Designing an antibody against a RelE/ParE family toxin

The target is a type II toxin-antitoxin system RelE/ParE family toxin from Flavobacteriales: MTYNLVILPQAQDEIHKAFEYYQHLSASALTNFDKQLEQVYHNLETNPFYQIRYKHLRAIPFKSFPFLVFFDVDQENYIIYIYSLFHTSQDPSKYPIR

The starting antibody Fv, with heavy (H:) and light (L:) chains each numbered sequentially and target residues left unprefixed, is: VH: QVQLEQSGAEVKKPGSSVKVSCKASGPIFRSDYLSWVRQAPGQGLEWMGRIIPTFGTTNYAQKFQGRVTFTADKSTATSYMELRSLKSEDTAVYYCARFVFGDDFYGMDVWGLGTTVTVSS VL: DIVMTQSPLSLPVIPGEPASISCRSSQSLLDSDGKNYLDWYLQKPGQSPQLLIYLASNRASGVPDRFSGSGSGTDFTLTISRVEAEDVGVYYCLQNVYLSLSTFGGGTKLEIK

Here is the predicted structure of the unmutated complex.
């Protein structure tokens, strides 16, 4: 049984802004960003039990981009809540609060 | 496997607006674009812009910036193109098309049948 | 903006003979990943456009192998090795080197002599 992803509003906005940024750089940059994002979705849907990194939230990194995805797993309902697409150059004090 | 079903033909007066719908009958991937392309009678294809329906991310061709709005309703798998302040020059067939991108495939691989919009004085 | 120029505007052909259509861009379509972001589309009479070639040289699903694309940078060619009656229509190139901005060429009408 695979997990269902729910992208919370902060993550939606951050992903939107990433697409805005990369679509103006080049087709290759946007394509590679999308590929990494889709790989993260796939990994979470199949095996979401990454290390807890901040309070109750787990994190999975992008391989070629400076992002972490913060998420939580609702094991009982098979739901993953994606809280944030976090740029790793930001101060850890800006980690998502929930 | 994806099919795009567009709304029916419209006749409009100059100065009004039109909203064309495009409903997907199969999976739209989270990052796929939906493109809008028009073709005036006897003319070539004209790119109007794209939206990523999942995130609401839009891009408009400069010619249409300020006059066109793309929206999407994820719950009904339907996207919309609204063109305002219509002129006779906006008489055209309006297409929606799925734009996919990735290592192994790239382009507008699925097209709607088109929506004829006639702007008559 | 990137300007796309197609030639010829009209291309009358005899069935069974080869045909070539040129597309030139005002800027290079070759990106850092080594790919050329140039597509070819065919619009047959009375139909929606259909994708023929993507990324300069790759045939889309269901496209006969008599269609091929070549070129790099600013100069691209669509070649039909043996034209058939069903190939009539208008051919368009499209650049996508930035996904936020796409530009069609003006079109090339292929018709039977």
């Amino acid at each position: 049984m695979t997990y269902n992803l729910v992208i919370l509003p902060q993550a939606q906005d951050e992903i939107h802004k990433a697409f805005e940024y990369y679509q103006h750089l080049s087709a290759s940059a946007l394509t590679n960003f999308d590929k990494q994002l889709e790989q993260v979705y796939h990994n979470l849907e199949t095996n979401p039990f990454y290390q807890i990194r901040y309070k109750h939230l787990r994190a999975i990194p992008f391989k070629s981009f400076p992002f972490l995805v913060f998420f939580d797993v609702d094991q009982e309902n098979y739901i993953i809540y994606i809280y944030s697409l976090f740029h790793t150059s930001q101060d850890p004090s800006k980690y998502p609060i929930r | 496997q994806v099919q795009l079903e567009q709304s029916g033909a419209e006749v409009k007066k100059p100065g009004s607006s039109v909203k064309v719908s495009c409903k997907a009958s199969g999976p739209i991937f989270r990052s796929d674009y939906l493109s809008w392309v028009r073709q005036a009678p006897g003319q070539g294809l004209e790119w109007m812009g794209r939206i990523i329906p999942t995130f609401g991310t839009t891009n408009y061709a400069q010619k249409f910036q300020g006059r066109v709005t793309f929206t999407a309703d994820k719950s009904t798998a339907t996207s919309y193109m609204e063109l305002r302040s219509l002129k006779s020059e906006d008489t055209a067939v309006y297409y929606c098309a799925r734009f996919v991108f990735g290592d192994d495939f790239y382009g507008m691989d699925v097209w709607g049948l088109g929506t004829t919009v006639t702007v008559s004085s | 903006d990137i300007v796309m120029t197609q030639s010829p505007l009209s291309l009358p052909v005899i069935p069974g003979e080869p045909a070539s259509i040129s597309c030139r861009s005002s800027q290079s379509l070759l990106d850092s990943d080594g790919k050329n972001y140039l597509d070819w589309y065919l619009q047959k009479p009375g139909q929606s456009p259909q994708l023929l070639i993507y990324l300069a040289s790759n045939r889309a699903s269901g496209v006969p192998d008599r269609f091929s694309g070549s070129g790099s940078g600013t100069d691209f060619t669509l070649t039909i090795s043996r034209v058939e009656a069903e190939d009539v229509g208008v051919y368009y190139c499209l650049q996508n080197v930035y996904l936020s901005l796409s530009t069609f060429g003006g079109g090339t009408k292929l018709e039977i002599k």

Every structure and binding outcome here is a computed prediction, not a measurement.

1. Q: L:Asp33 touches Ser28, L:Tyr37 touches Ala27, and L:Ser100 contacts His24 and hydrogen-bonds to Gln23's backbone. Does changing L:aspartate 33 to threonine, L:tyrosine 37 to arginine and L:serine 100 to leucine damage the interface? A: Yes, predicted binding suffers. The antibody sits differently: L:Thr33 grazes Arg98, L:Arg37 meets Pro9, and L:Leu100 finds no lasting partner. The starting design remains the reference.

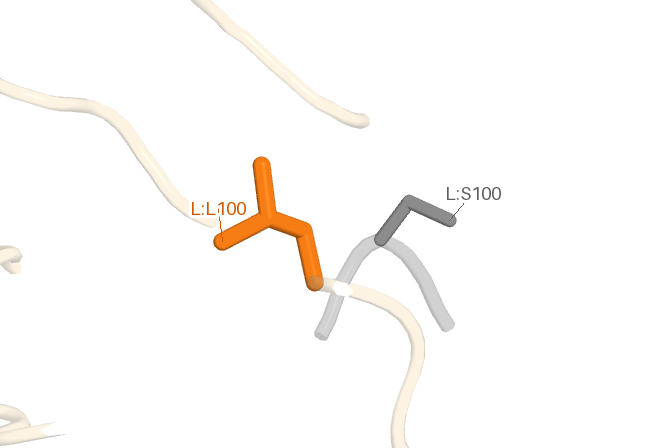
L:serine 100 to leucine, with the old binder overlaid on the new pose and no target residue near enough to draw; close-ups show old side chains gray, new ones orange and target residues blue. These views use one predicted model apiece and draw its polar contacts as dashes; the text follows the consensus of the predictions, so the two can differ.

2. Q: H:Thr57, in CDR-H2, hydrogen-bonds to His16 and rests against it and Glu20. Does H:threonine 57 to alanine improve recognition? A: No, predicted recognition worsens sharply, and the antibody cannot be placed reliably. Threonine's hydroxyl and branched shape probably both help it grip this helix.

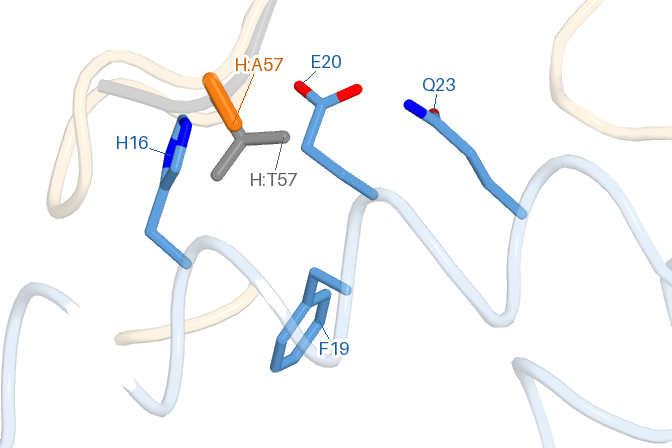
H:threonine 57 to alanine, beside His16, Phe19, Glu20 and Gln23.

3. Q: In CDR-L1, L:Ser32 hydrogen-bonds to Ser28 and L:Tyr37 touches Ala27. Say we engineer L:serine 32 to arginine and L:tyrosine 37 to asparagine. Gain, loss, or no real change? A: A large predicted loss, with the pose uncertain. Arginine may crowd Ser28, or asparagine may leave Ala27 uncovered.

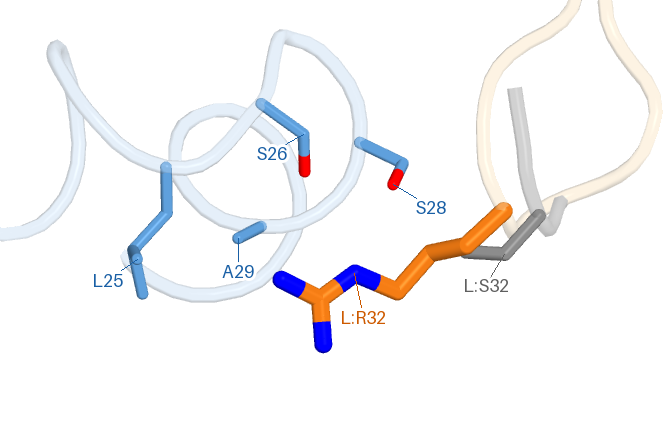
L:serine 32 to arginine, overlaid on the earlier pose near Ser26 and Ser28.

4. Q: H:Thr57 holds His16, H:Phe101 lies against Thr31 and Asp34, and L:Ser100 meets Gln23 and His24. Gain, loss or no change from H:threonine 57 to serine, H:phenylalanine 101 to tyrosine and L:serine 100 to glutamine? A: A large predicted loss, without a dependable pose. Serine keeps threonine's hydroxyl but lacks its methyl, which may matter, though the other substitutions could be responsible.

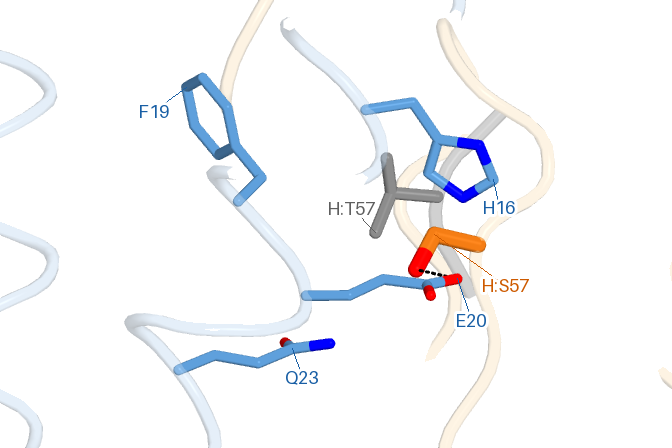
H:threonine 57 to serine, beside His16, Phe19 and Glu20.

5. Q: H:Asn59 hydrogen-bonds to Gln23, L:Asp31 does so to Ser26 and Ser28, and L:Tyr37 touches Ala27. Does changing H:asparagine 59 to threonine, L:aspartate 31 to histidine and L:tyrosine 37 to phenylalanine harm the interface? A: Yes, predicted binding suffers badly, and no convincing complex emerges. Disrupted hydrogen bonds are a plausible cause.

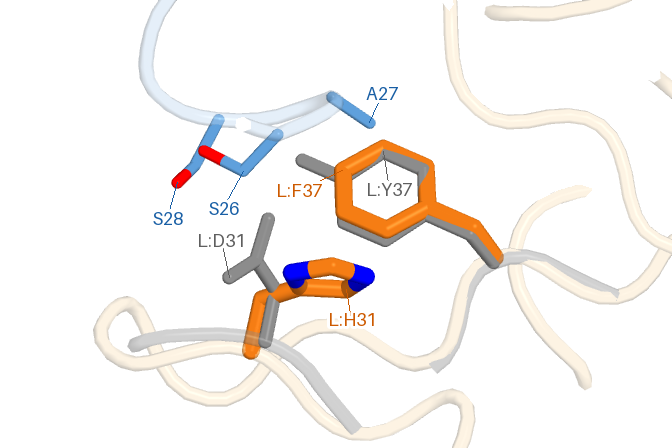
L:aspartate 31 to histidine and L:tyrosine 37 to phenylalanine, overlaid on the earlier pose near Ser26, Ala27 and Ser28.

6. Q: In CDR-L3, L:Tyr98 covers Leu25 and Ser26, while L:Ser100 meets Gln23 and His24. Do L:tyrosine 98 to glutamate and L:serine 100 to glycine improve recognition? A: No, predicted recognition is far worse and the placement doubtful. A charge near Leu25 may be unwelcome, or glycine may loosen the loop.

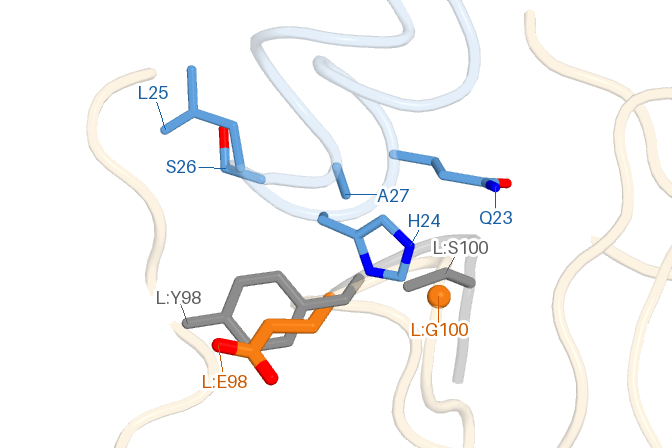
L:tyrosine 98 to glutamate and L:serine 100 to glycine, beside Gln23, His24, Leu25 and Ser26.

7. Q: H:Ile52 touches Phe19, L:Ser32 bonds to Ser28, and L:Ser100 bonds to Gln23. Say we introduce H:isoleucine 52 to phenylalanine, L:serine 32 to threonine and L:serine 100 to glutamine. Gain, loss, or no real change? A: A large predicted loss, leaving the pose unresolved. All three side chains grow, so crowding is possible.

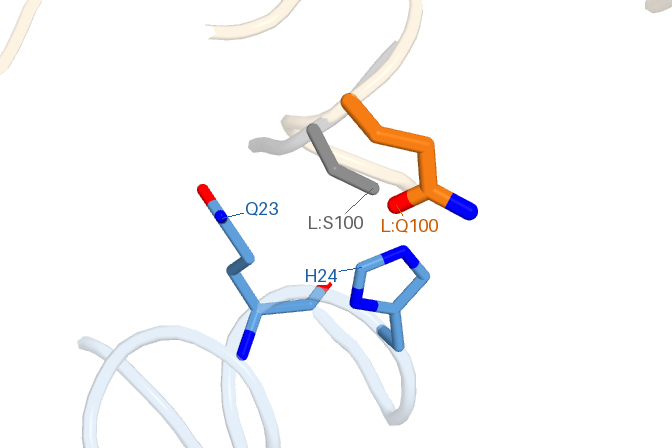
L:serine 100 to glutamine, beside Gln23 and His24.

8. Q: H:Ser31 touches Phe19 and hydrogen-bonds to Asp34, while H:Thr57 holds His16. Gain, loss or no change from H:serine 31 to glycine and H:threonine 57 to serine? A: A large predicted loss, with no trustworthy placement. Glycine removes a hydroxyl and serine a methyl; either could be costly.

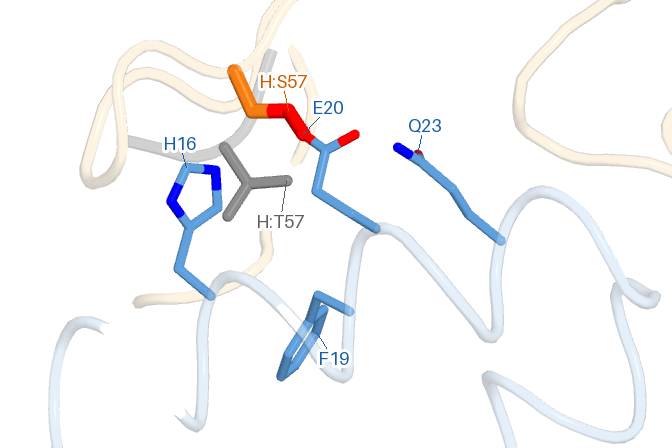
H:threonine 57 to serine, near His16, Glu20 and Gln23.

9. Q: H:Ile52, in CDR-H2, rests against Phe19. Does H:isoleucine 52 to leucine damage the interface? A: No, predicted binding benefits, and this becomes the reference. Leucine still meets Phe19, while H:Ser31 stops doing so. The contacts do not explain the gain; perhaps leucine's branching fits the ring better.

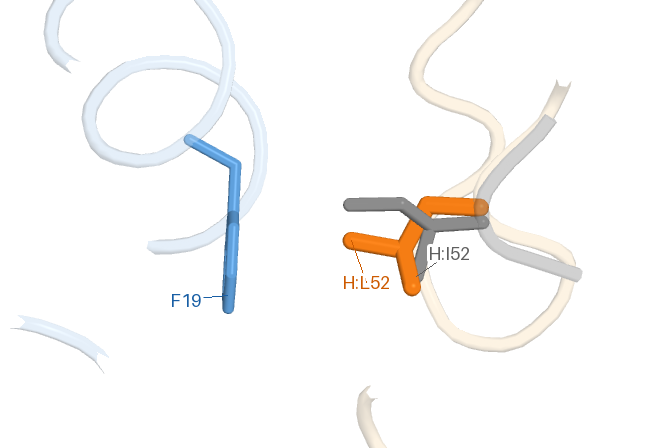
H:isoleucine 52 to leucine, beside Phe19.

10. Q: H:Phe55 touches Ile7, Gln12, Ile15, His16 and Phe19; H:Phe101 touches Leu30, Thr31 and Asp34; L:Ser100 meets His24 and bonds backbone to backbone with Gln23. Do H:phenylalanine 55 to tyrosine, H:phenylalanine 101 to isoleucine and L:serine 100 to alanine improve recognition? A: Yes, predicted recognition improves, and all three enter the reference. H:Tyr55 keeps Ile15, His16 and Phe19 and hydrogen-bonds to Tyr41. H:Ile101 keeps Leu30 and Asp34, and L:Ala100 retains the backbone bond, which needs no hydroxyl. Elsewhere, H:Arg30 gains a salt bridge to Glu38, H:Thr54 a backbone bond to Gln12 and H:Asp103 packing against Lys35, while H:Tyr33 leaves Leu30. The added polar links may help, but no substitution can be credited alone.

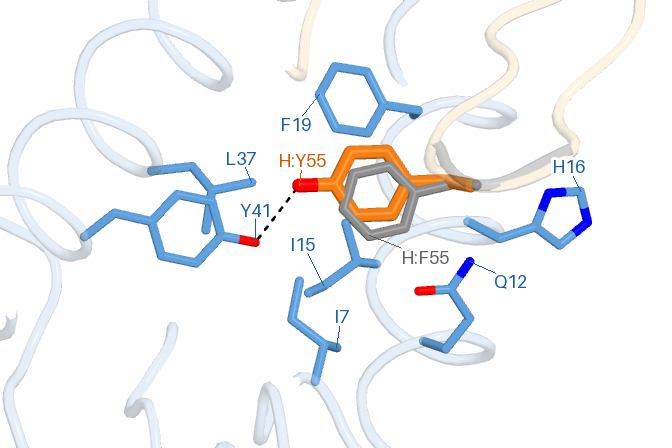
H:phenylalanine 55 to tyrosine, among Ile15, His16, Phe19 and Tyr41.

11. Q: H:Ser31 now bonds to Asp34 and Glu38, H:Tyr55 to Tyr41, and H:Thr57 to His16. Say we make H:serine 31 to glycine, H:tyrosine 55 to phenylalanine and H:threonine 57 to tyrosine. Gain, loss, or no real change? A: A large predicted loss, with an unreliable pose. Each substitution removes or displaces a bonding hydroxyl, which probably contributes.

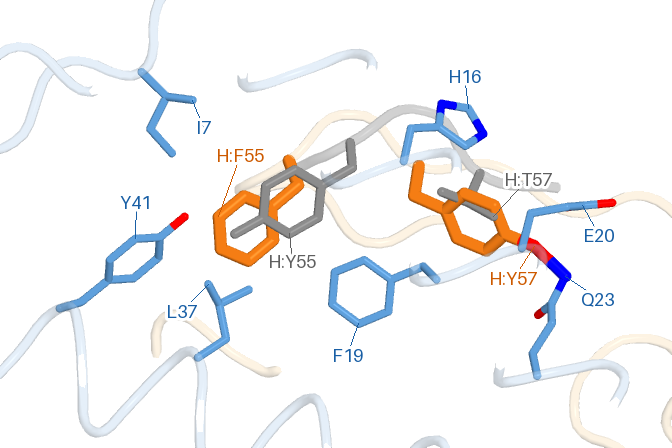
H:tyrosine 55 to phenylalanine and H:threonine 57 to tyrosine, near His16, Phe19, Glu20 and Tyr41.

12. Q: H:Tyr106 touches Ala27, and L:Tyr98 covers Leu25 and Ser26. Gain, loss or no change from H:tyrosine 106 to isoleucine and L:tyrosine 98 to valine? A: A predicted gain, and both join the reference. H:Ile106 only brushes Ala27 and Thr31, and L:Val98 meets His24. L:Leu99 gains contact with Ala27, and H:Tyr55 a backbone bond to His16. Smaller nonpolar side chains may let the loops settle better.

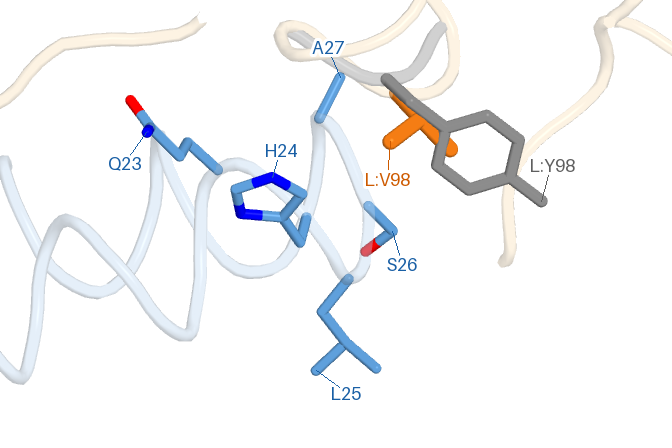
L:tyrosine 98 to valine, beside His24, Leu25 and Ser26.

13. Q: In CDR-H1, H:Arg30 touches Tyr41 and forms salt bridges with Glu38 and Glu45, while H:Ser31 bonds to Asp34 and Glu38. Do H:arginine 30 to leucine and H:serine 31 to asparagine damage the interface? A: Yes, predicted binding suffers badly. H:Leu30 keeps only Tyr41 and H:Asn31 only Asp34. The bonds from H:Tyr33 to Gln23 and H:Tyr55 to His16 also vanish. Leaving both glutamates unpartnered is a likely cause.

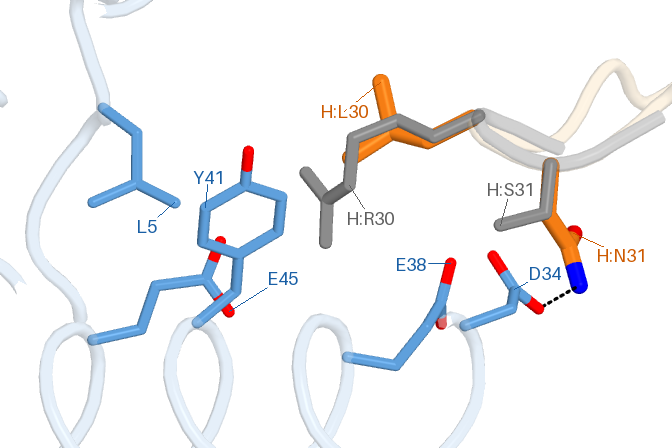
H:arginine 30 to leucine and H:serine 31 to asparagine, near Asp34, Glu38, Tyr41 and Glu45.

14. Q: H:Gly56 grazes His16, and L:Asp31 bonds to Ser28 and the backbone of Ala27 and Ser28. Do H:glycine 56 to lysine and L:aspartate 31 to serine improve recognition? A: No, predicted recognition worsens greatly. H:Lys56 still only grazes His16, H:Thr57 loses its packing there, and L:Ser31 keeps just a bond to Ser28. Aspartate's carboxylate probably suits the backbone amides better, though lysine may also strain CDR-H2.

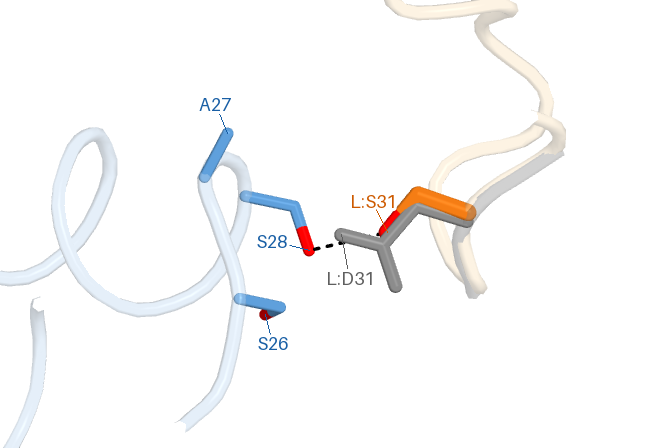
L:aspartate 31 to serine, beside Ser26, Ala27 and Ser28.

15. Q: H:Ser31 bonds to Asp34 and Glu38, and L:Asp31 and L:Ser32 both bond to Ser28. Say we engineer H:serine 31 to tyrosine, L:aspartate 31 to tyrosine and L:serine 32 to aspartate. Gain, loss, or no real change? A: A large predicted loss, with no credible pose. The rings may be too bulky for these short-range hydrogen bonds.

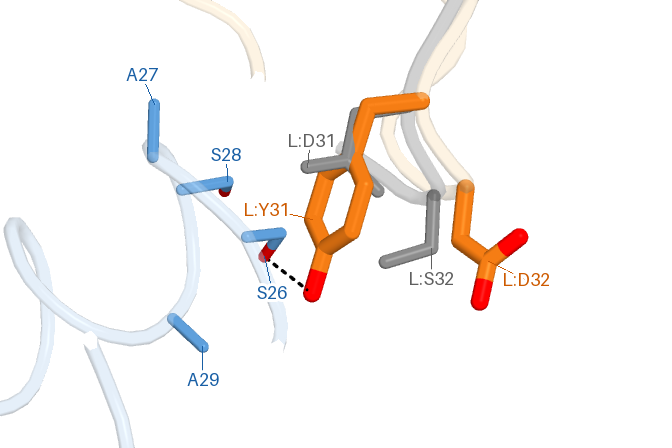
L:aspartate 31 to tyrosine and L:serine 32 to aspartate, near Ala27 and Ser28.

16. Q: H:Arg30 pairs with Glu38 and Glu45, H:Tyr55 lies against Ile15, His16 and Phe19, and H:Gly56 skims His16. Gain, loss or no change from H:arginine 30 to lysine, H:tyrosine 55 to glutamine and H:glycine 56 to threonine? A: A large predicted loss, with the placement uncertain. Lysine preserves the charge, so lost aromatic packing, a stiffer turn or shorter reach may be responsible.

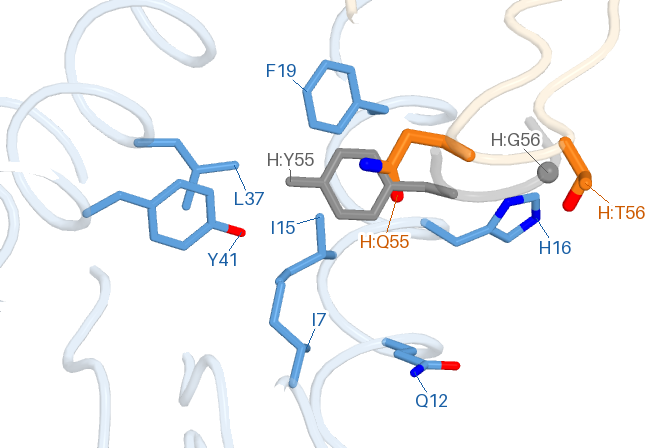
H:tyrosine 55 to glutamine and H:glycine 56 to threonine, near Ile15, His16, Phe19 and Tyr41.

17. Q: H:Asp103, in CDR-H3, forms a salt bridge with Lys35. Does H:aspartate 103 to glutamate damage the interface? A: No, predicted binding holds about level, and the reference stays. Glutamate keeps the bridge, presumably because lysine's flexibility accommodates either length.

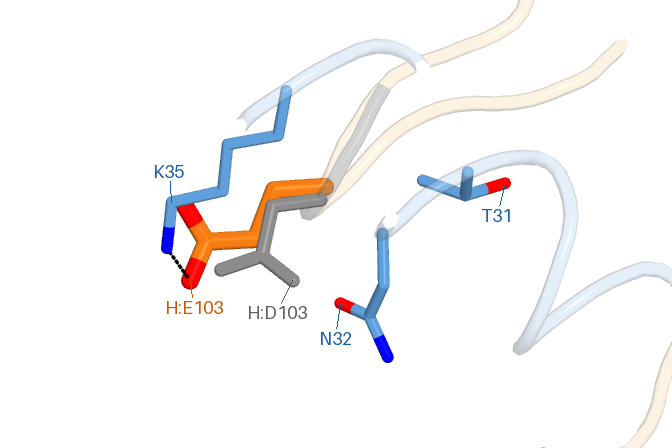
H:aspartate 103 to glutamate, near Thr31, Asn32 and Lys35.

The best design comes from trial 12 and carries H:Leu52, H:Tyr55, H:Ile101, H:Ile106, L:Val98 and L:Ala100. With a confidently modelled interface, it is predicted to bind far better than the start: VH: QVQLEQSGAEVKKPGSSVKVSCKASGPIFRSDYLSWVRQAPGQGLEWMGRILPTYGTTNYAQKFQGRVTFTADKSTATSYMELRSLKSEDTAVYYCARFVIGDDFIGMDVWGLGTTVTVSS VL: DIVMTQSPLSLPVIPGEPASISCRSSQSLLDSDGKNYLDWYLQKPGQSPQLLIYLASNRASGVPDRFSGSGSGTDFTLTISRVEAEDVGVYYCLQNVVLALSTFGGGTKLEIK

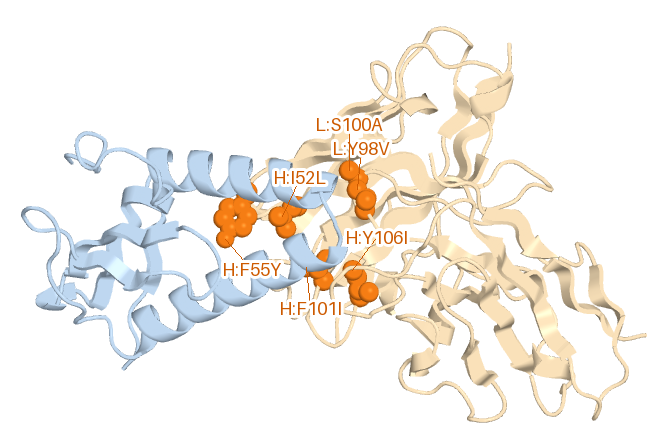
The final complex, with the target pale blue, the binder pale orange and side chains differing from the start as orange spheres.

Along the helix bearing Ile15, His16 and Phe19, the predictions favor H:Leu52, an aromatic H:Tyr55 reaching Tyr41, and H:Thr57. Gln23 takes hydrogen bonds from H:Tyr33, H:Asn59 and the CDR-L3 backbone. They favor H:Arg30 and H:Ser31 facing Asp34, Glu38 and Glu45, and either acid at H:103 for Lys35. Ala27 and Ser28 suit L:Asp31, L:Ser32 and L:Tyr37, while compact nonpolar side chains fit H:101, H:106, L:98 and L:100.

The predictions argue against trimming H:Thr57, abandoning the glutamate salt bridges, replacing L:Asp31, or putting long side chains or glycine at L:100. Only H:52, H:57 and H:103 are varied alone, so the other preferences are less certain.